A helical surface that mixes exposed leucine and methionine with acidic and basic side chains poses a chemical problem: a binder must cover the greasy parts without stranding charges away from water. The target here, a DUF2630 family protein from Amycolatopsis, presented such a surface to an antibody Fv. Nothing was measured; every structure and outcome is a computed prediction.

The target sequence was: MGPTSRAITDRLATLLDEEHDLRTRALHHGGGLSDTEQARLRKLEDELDAVMRLLEQRRALSVFDDNDGAAPADEN

The starting heavy and light chains, each numbered sequentially, were: VH: QVQLQESGPGLVKPSQTLSLTCSFSGFSLSTRRYGVGWIRQPSGKGLEWLAHIWSGDLKSYNPSLKSRLTISKDTSKNQVSLKITSVTAADTAVYFCARIGILGDHLDSWGQGTLVTVSS VL: DIQMTQSTSSLSASVGDRVTITCRASQSVSDDLNWYQQKPGKAVKLLIYWANNLESGVPSRFSGSGSGTDYTLTISSLQQEDFATYFCQQGYQNPLTFGQGTKLEIK

The starting design, which had no reliable placement on the target, was the first baseline. Each variant was built on the baseline, meaning the best design so far, and compared with it.

For predicted binding, the combination of heavy L103Y, light S30T and light W50Y was harmful. These substitutions lay in CDR-H3, CDR-L1 and CDR-L2, respectively. Neither design could be positioned with confidence, so contacts could not explain the loss.

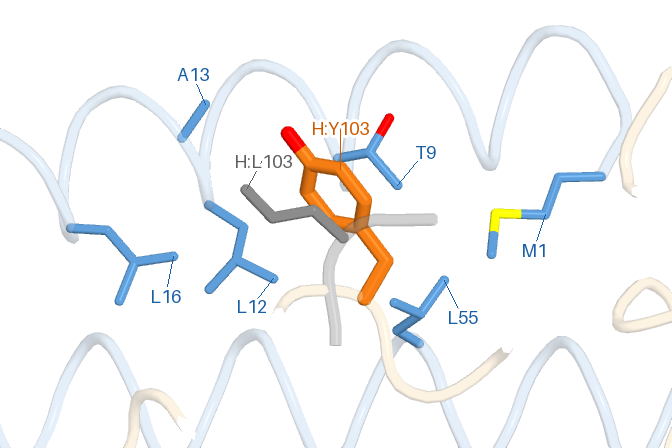
Heavy L103Y is shown with the old side chain gray, the new one orange, and target residues including Leu12, Ala13 and Leu16 blue. These views use one predicted model apiece and draw its polar contacts as dashes; the discussion ignores those that don't recur across predictions.

Relative to the baseline, heavy S55D made the modelled interaction weaker. It replaced a CDR-H2 hydroxyl with a negative charge, but the binding geometry remained uncertain, as did the cause.

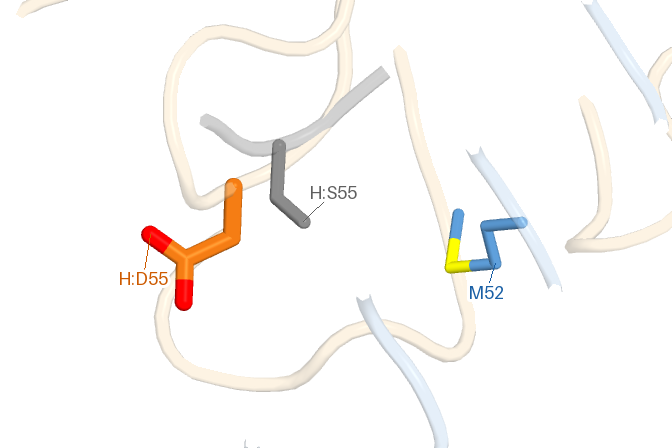
Heavy S55D is shown with target Met52.

With heavy S60I and light S30Q, predicted binding got worse. A CDR-H2 serine became hydrophobic and a CDR-L1 serine became a longer amide, again without trustworthy contacts to interpret.

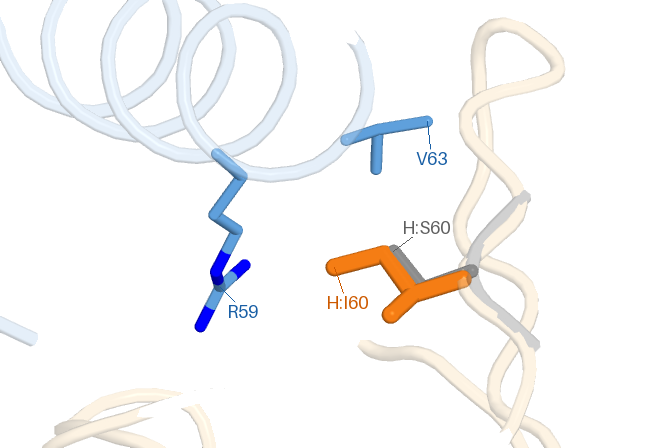
Heavy S60I is shown with target Arg59 and Val63, the old binder overlaid on the new pose.

Comparing light Q93A with the baseline, the predicted advantage went to the variant, which was carried forward. The antibody now had a credible placement, with this CDR-L3 alanine resting against target Ser62. A methyl group may have fitted where the long, polar glutamine did not, although there were no earlier contacts to compare.

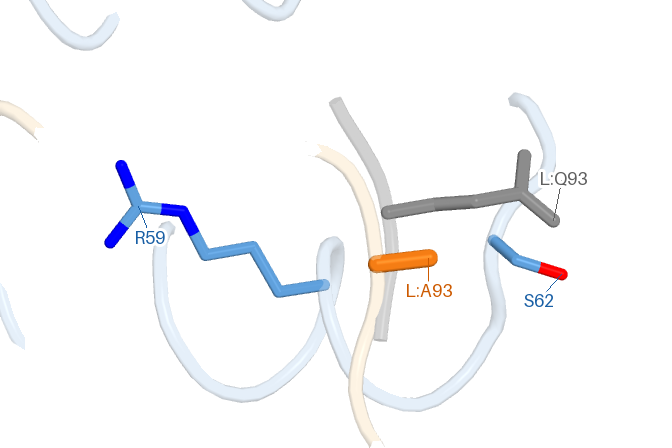
Light Q93A is shown with target Arg59 and Ser62.

Heavy L58A with light A93M was predicted to make a far looser binder. Heavy Leu58, in CDR-H2, had lain against target Met52, Arg53 and Glu56, and light Ala93 against target Ser62; the variant had no dependable placement. Lost packing at the first site or crowding at the second could have been responsible.

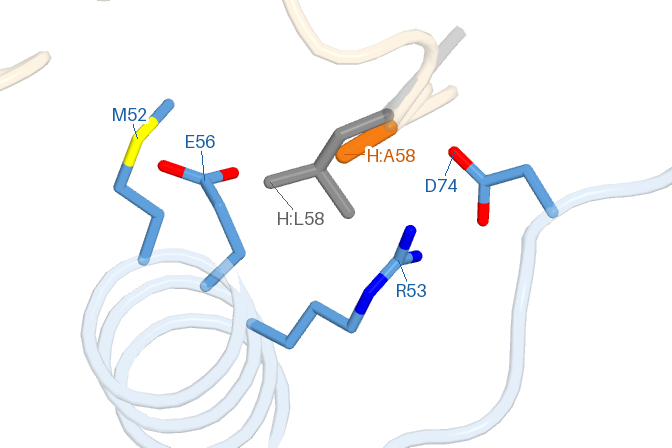
Heavy L58A is overlaid on the earlier pose, with target Met52, Arg53 and Glu56.

For computed binding, pairing heavy L58H with heavy D105R was detrimental. The packing leucine became polar, and CDR-H3 exchanged its salt bridge to target Arg59 for a positive charge. Repulsion was plausible, but the new arrangement was uncertain and neither substitution could be blamed separately.

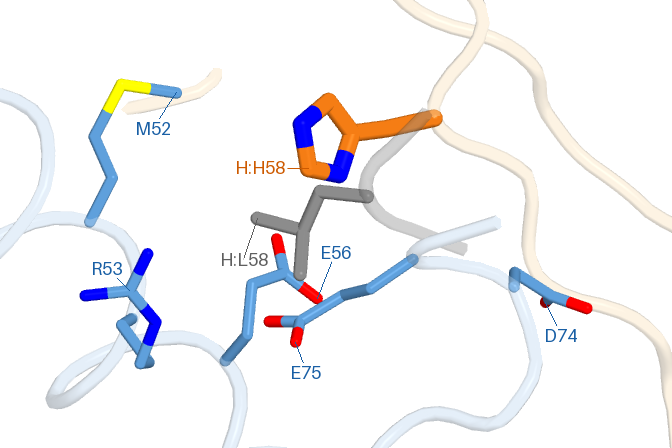
Heavy L58H is shown with target residues including Met52, Arg53 and Glu56.

Together, heavy R32H, light S30D and light N94L made the predicted interaction stronger, and all three entered the baseline. In CDR-H1, heavy Arg32 had formed salt bridges with target Glu19 and Asp49 but sat near the like charge of target Arg23. Histidine hydrogen-bonded to the same acids, added a backbone hydrogen bond to target Glu19, and kept the packing against target Glu45, Leu48 and Met52. Nearby, heavy Ser30 gained a backbone hydrogen bond to target Arg23. A largely neutral ring may thus have satisfied the acids without repelling the arginine.

Light Asp30 traded serine's contact with target Met1 for a hydrogen bond to the backbone of target Gly2. Light Leu94 lost asparagine's hydrogen bond to target Glu56 but preserved the backbone pairing with target Arg59. The credit belonged to the set as a whole.

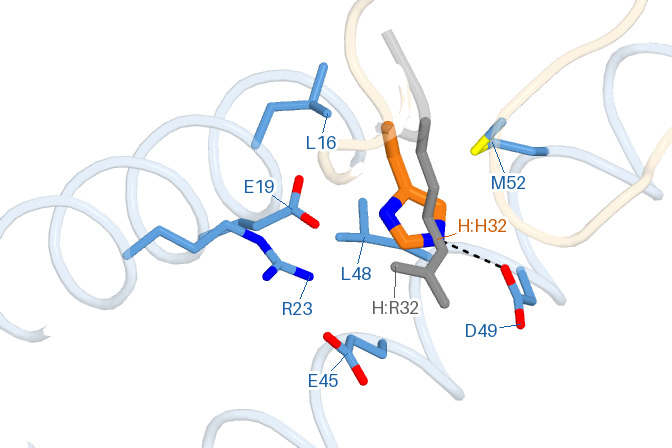
Heavy R32H is shown with target residues including Glu19, Arg23 and Asp49.

When it came to heavy I102V, light D31S and light G91P, predicted binding stayed about where it was, and the baseline was retained. The smaller heavy Val102 kept target Met52 but exchanged target Leu55 for Leu12 and Leu16. Light Ser31 grazed target Pro3, where aspartate had lacked a steady partner, and light Pro91 turned a faint contact with target Arg59 into a backbone hydrogen bond. These shifts apparently cancelled out or mattered little.

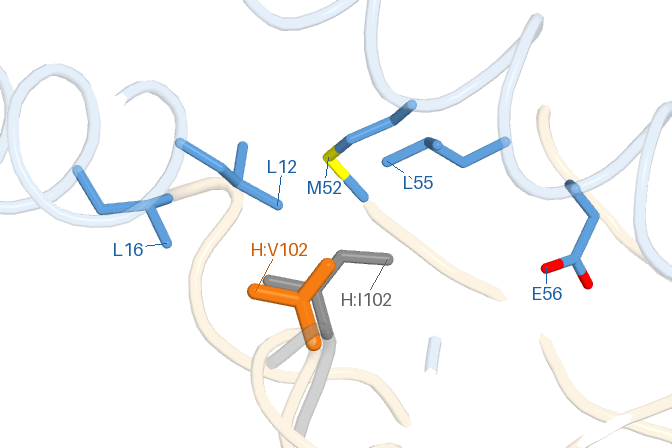
Heavy I102V is shown with target Leu12, Leu16, Met52 and Leu55.

Between light D32E and the baseline, the computed advantage lay with the variant, so it was kept. The CDR-L1 aspartate had made no lasting contact, whereas glutamate formed a salt bridge with target Arg59. Since the charge was unchanged, the extra methylene probably supplied the necessary reach.

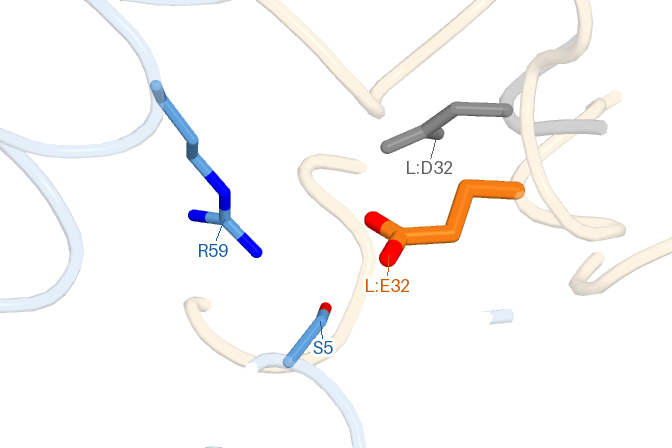
Light D32E is shown with target Ser5 and Arg59.

Heavy G56D with light D30I gave a binder expected to be much looser. Heavy Gly56, in CDR-H2, had made a backbone hydrogen bond to target Arg53, and light Asp30 had bonded to the backbone of target Met1 in this baseline. The variant could not be placed reliably. Perhaps the loop needed glycine's flexibility, or the loss of the light-chain hydrogen bond mattered.

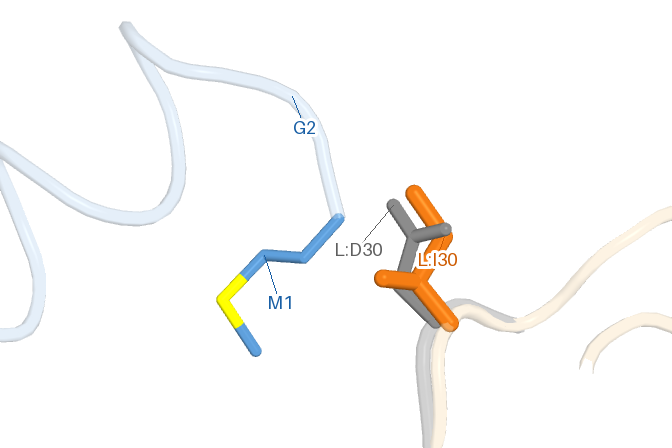
Light D30I is overlaid on the earlier pose, with target Met1 and Gly2.

For predicted binding, heavy D105E alone was very harmful. Aspartate had formed a salt bridge with target Arg59 while lying close to the negative target Glu56; with glutamate, no convincing complex emerged. The longer acid may have worsened that repulsion or crowded the site. The same lengthening that helped in the light chain therefore did not transfer here.

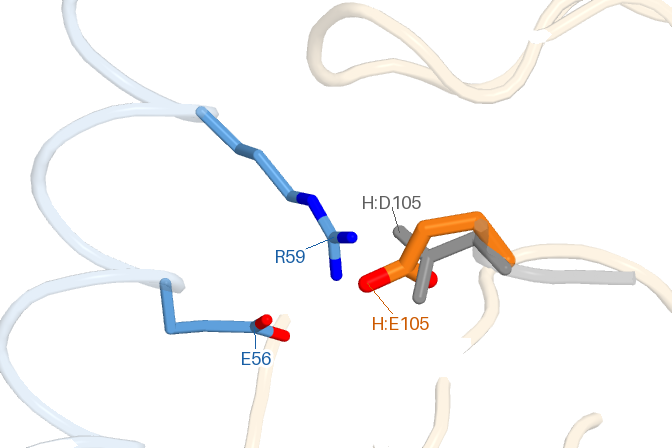
Heavy D105E is overlaid on the earlier pose, with target Glu56 and Arg59.

Relative to the baseline, heavy L58H, now by itself, made the modelled interaction far weaker. Histidine retained leucine's packing partners and added hydrogen bonds to target Asp49 and Glu56, while light Asp30 gained a salt bridge to target Arg6. However, heavy His52 lost its hydrogen bond to target Glu56, and heavy Ile102 lost both its packing against target Leu12 and its backbone bond to target Arg59. The new polar contacts seemingly failed to repay that disruption.

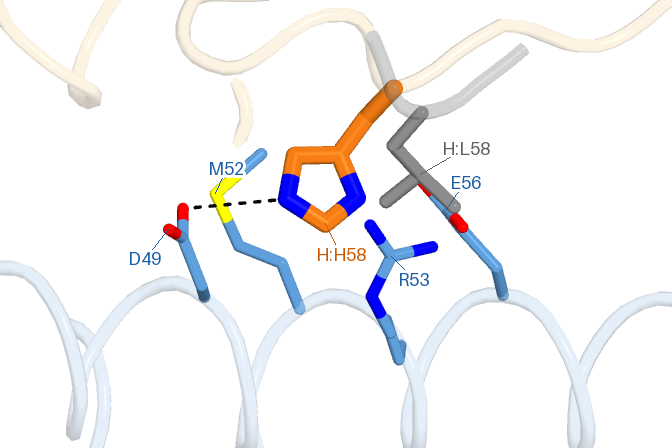
Heavy L58H is shown with target Asp49, Met52, Arg53 and Glu56.

With heavy L58F and heavy L103T, computed binding got much worse. Heavy Leu58 had covered the patch around target Met52, and heavy Leu103 the one formed by target Leu12, Ala13 and Leu16. The variant's position was unresolved, but a rigid ring may have fitted the former poorly, or a small polar threonine left the latter uncovered.

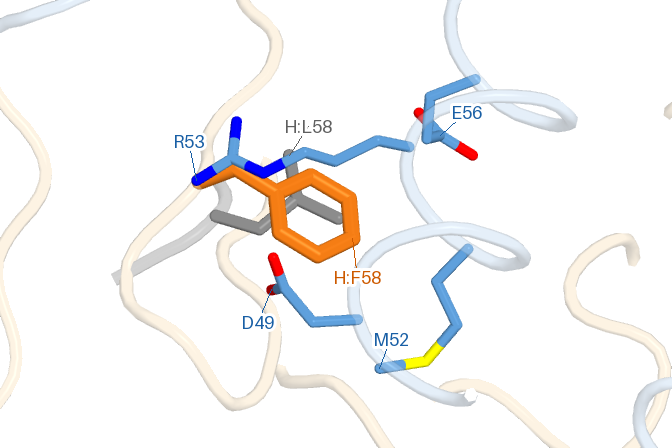
Heavy L58F is shown with target Asp49, Met52, Arg53 and Glu56.

Setting heavy T31L and heavy S60N against the baseline, the prediction strongly favored the baseline. Heavy Leu31 still leaned on target Arg23, and heavy Asn60 still hydrogen-bonded to target Glu56. What disappeared were the backbone hydrogen bonds from heavy Ser30 to target Arg23 and from heavy His32 to target Glu19, suggesting that CDR-H1 had shifted unfavorably.

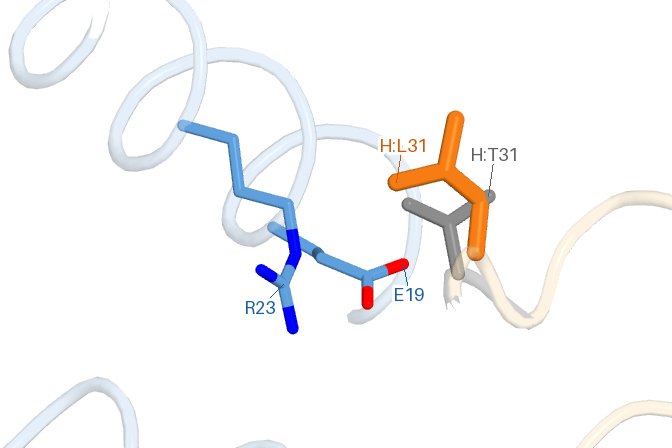
Heavy T31L is shown with target Glu19 and Arg23.

Heavy W54Y with heavy D105A was predicted to make a tighter binder, and both were adopted. In CDR-H2, tyrosine kept tryptophan's packing against target Met52 but gave up its contacts with target Glu56. Alanine only brushed target Arg59, losing the salt bridge but also removing the negative charge near target Glu56. Meanwhile, heavy Ile102 settled against that glutamate, and heavy Leu103 and light Gly91 gained backbone hydrogen bonds to target Arg59. Smaller side chains and less repulsion may have allowed a closer fit, though neither substitution was tested alone.

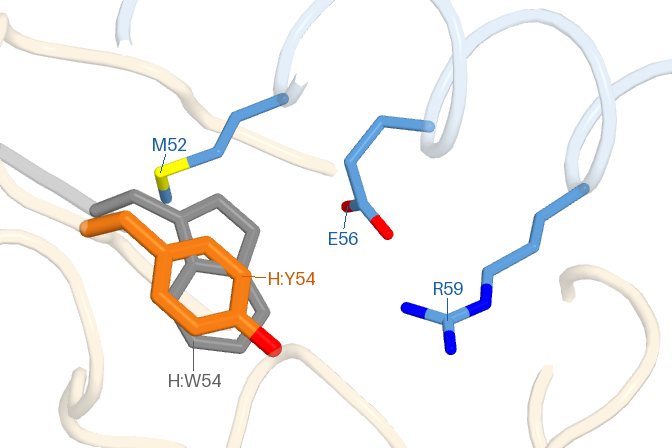
Heavy W54Y is shown with target Met52, Glu56 and Arg59.

That variant was the overall best, with a confidently modelled interface and far better predicted binding than the start. It carried heavy R32H, W54Y and D105A, and light S30D, D32E, Q93A and N94L.

Its sequences were: VH: QVQLQESGPGLVKPSQTLSLTCSFSGFSLSTHRYGVGWIRQPSGKGLEWLAHIYSGDLKSYNPSLKSRLTISKDTSKNQVSLKITSVTAADTAVYFCARIGILGAHLDSWGQGTLVTVSS VL: DIQMTQSTSSLSASVGDRVTITCRASQSVDDELNWYQQKPGKAVKLLIYWANNLESGVPSRFSGSGSGTDYTLTISSLQQEDFATYFCQQGYALPLTFGQGTKLEIK

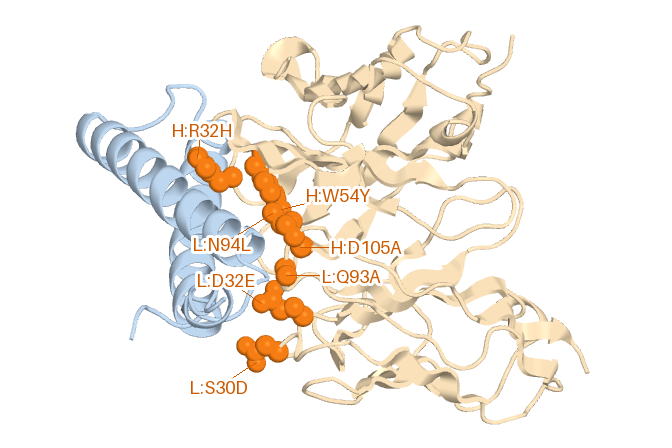
The final complex is shown with the target pale blue, the binder pale orange, and side chains that differ from the start as orange spheres.

Overall, the predictions favored aliphatic side chains over the target's hydrophobic patches: heavy Leu58 on target Met52, and heavy Ile102 and Leu103 across target Leu12, Leu16 and Leu55. Among the mixed charges of target Glu19, Arg23 and Asp49, they favored designs with heavy His32 and intact CDR-H1 backbone bonds. Target Arg59 was best served by the long acid of light Glu32 and by backbone bonds from CDR-H3 and CDR-L3, while target Glu56 had polar partners in heavy His52 and Ser60.

The favored designs also had small residues at light 93 and heavy 56 and 105, although only light Ala93 showed a predicted benefit in isolation. The clearest things to avoid were histidine at heavy 58 and glutamate at heavy 105, along with substitutions that kept their own contacts while neighboring backbone hydrogen bonds were lost.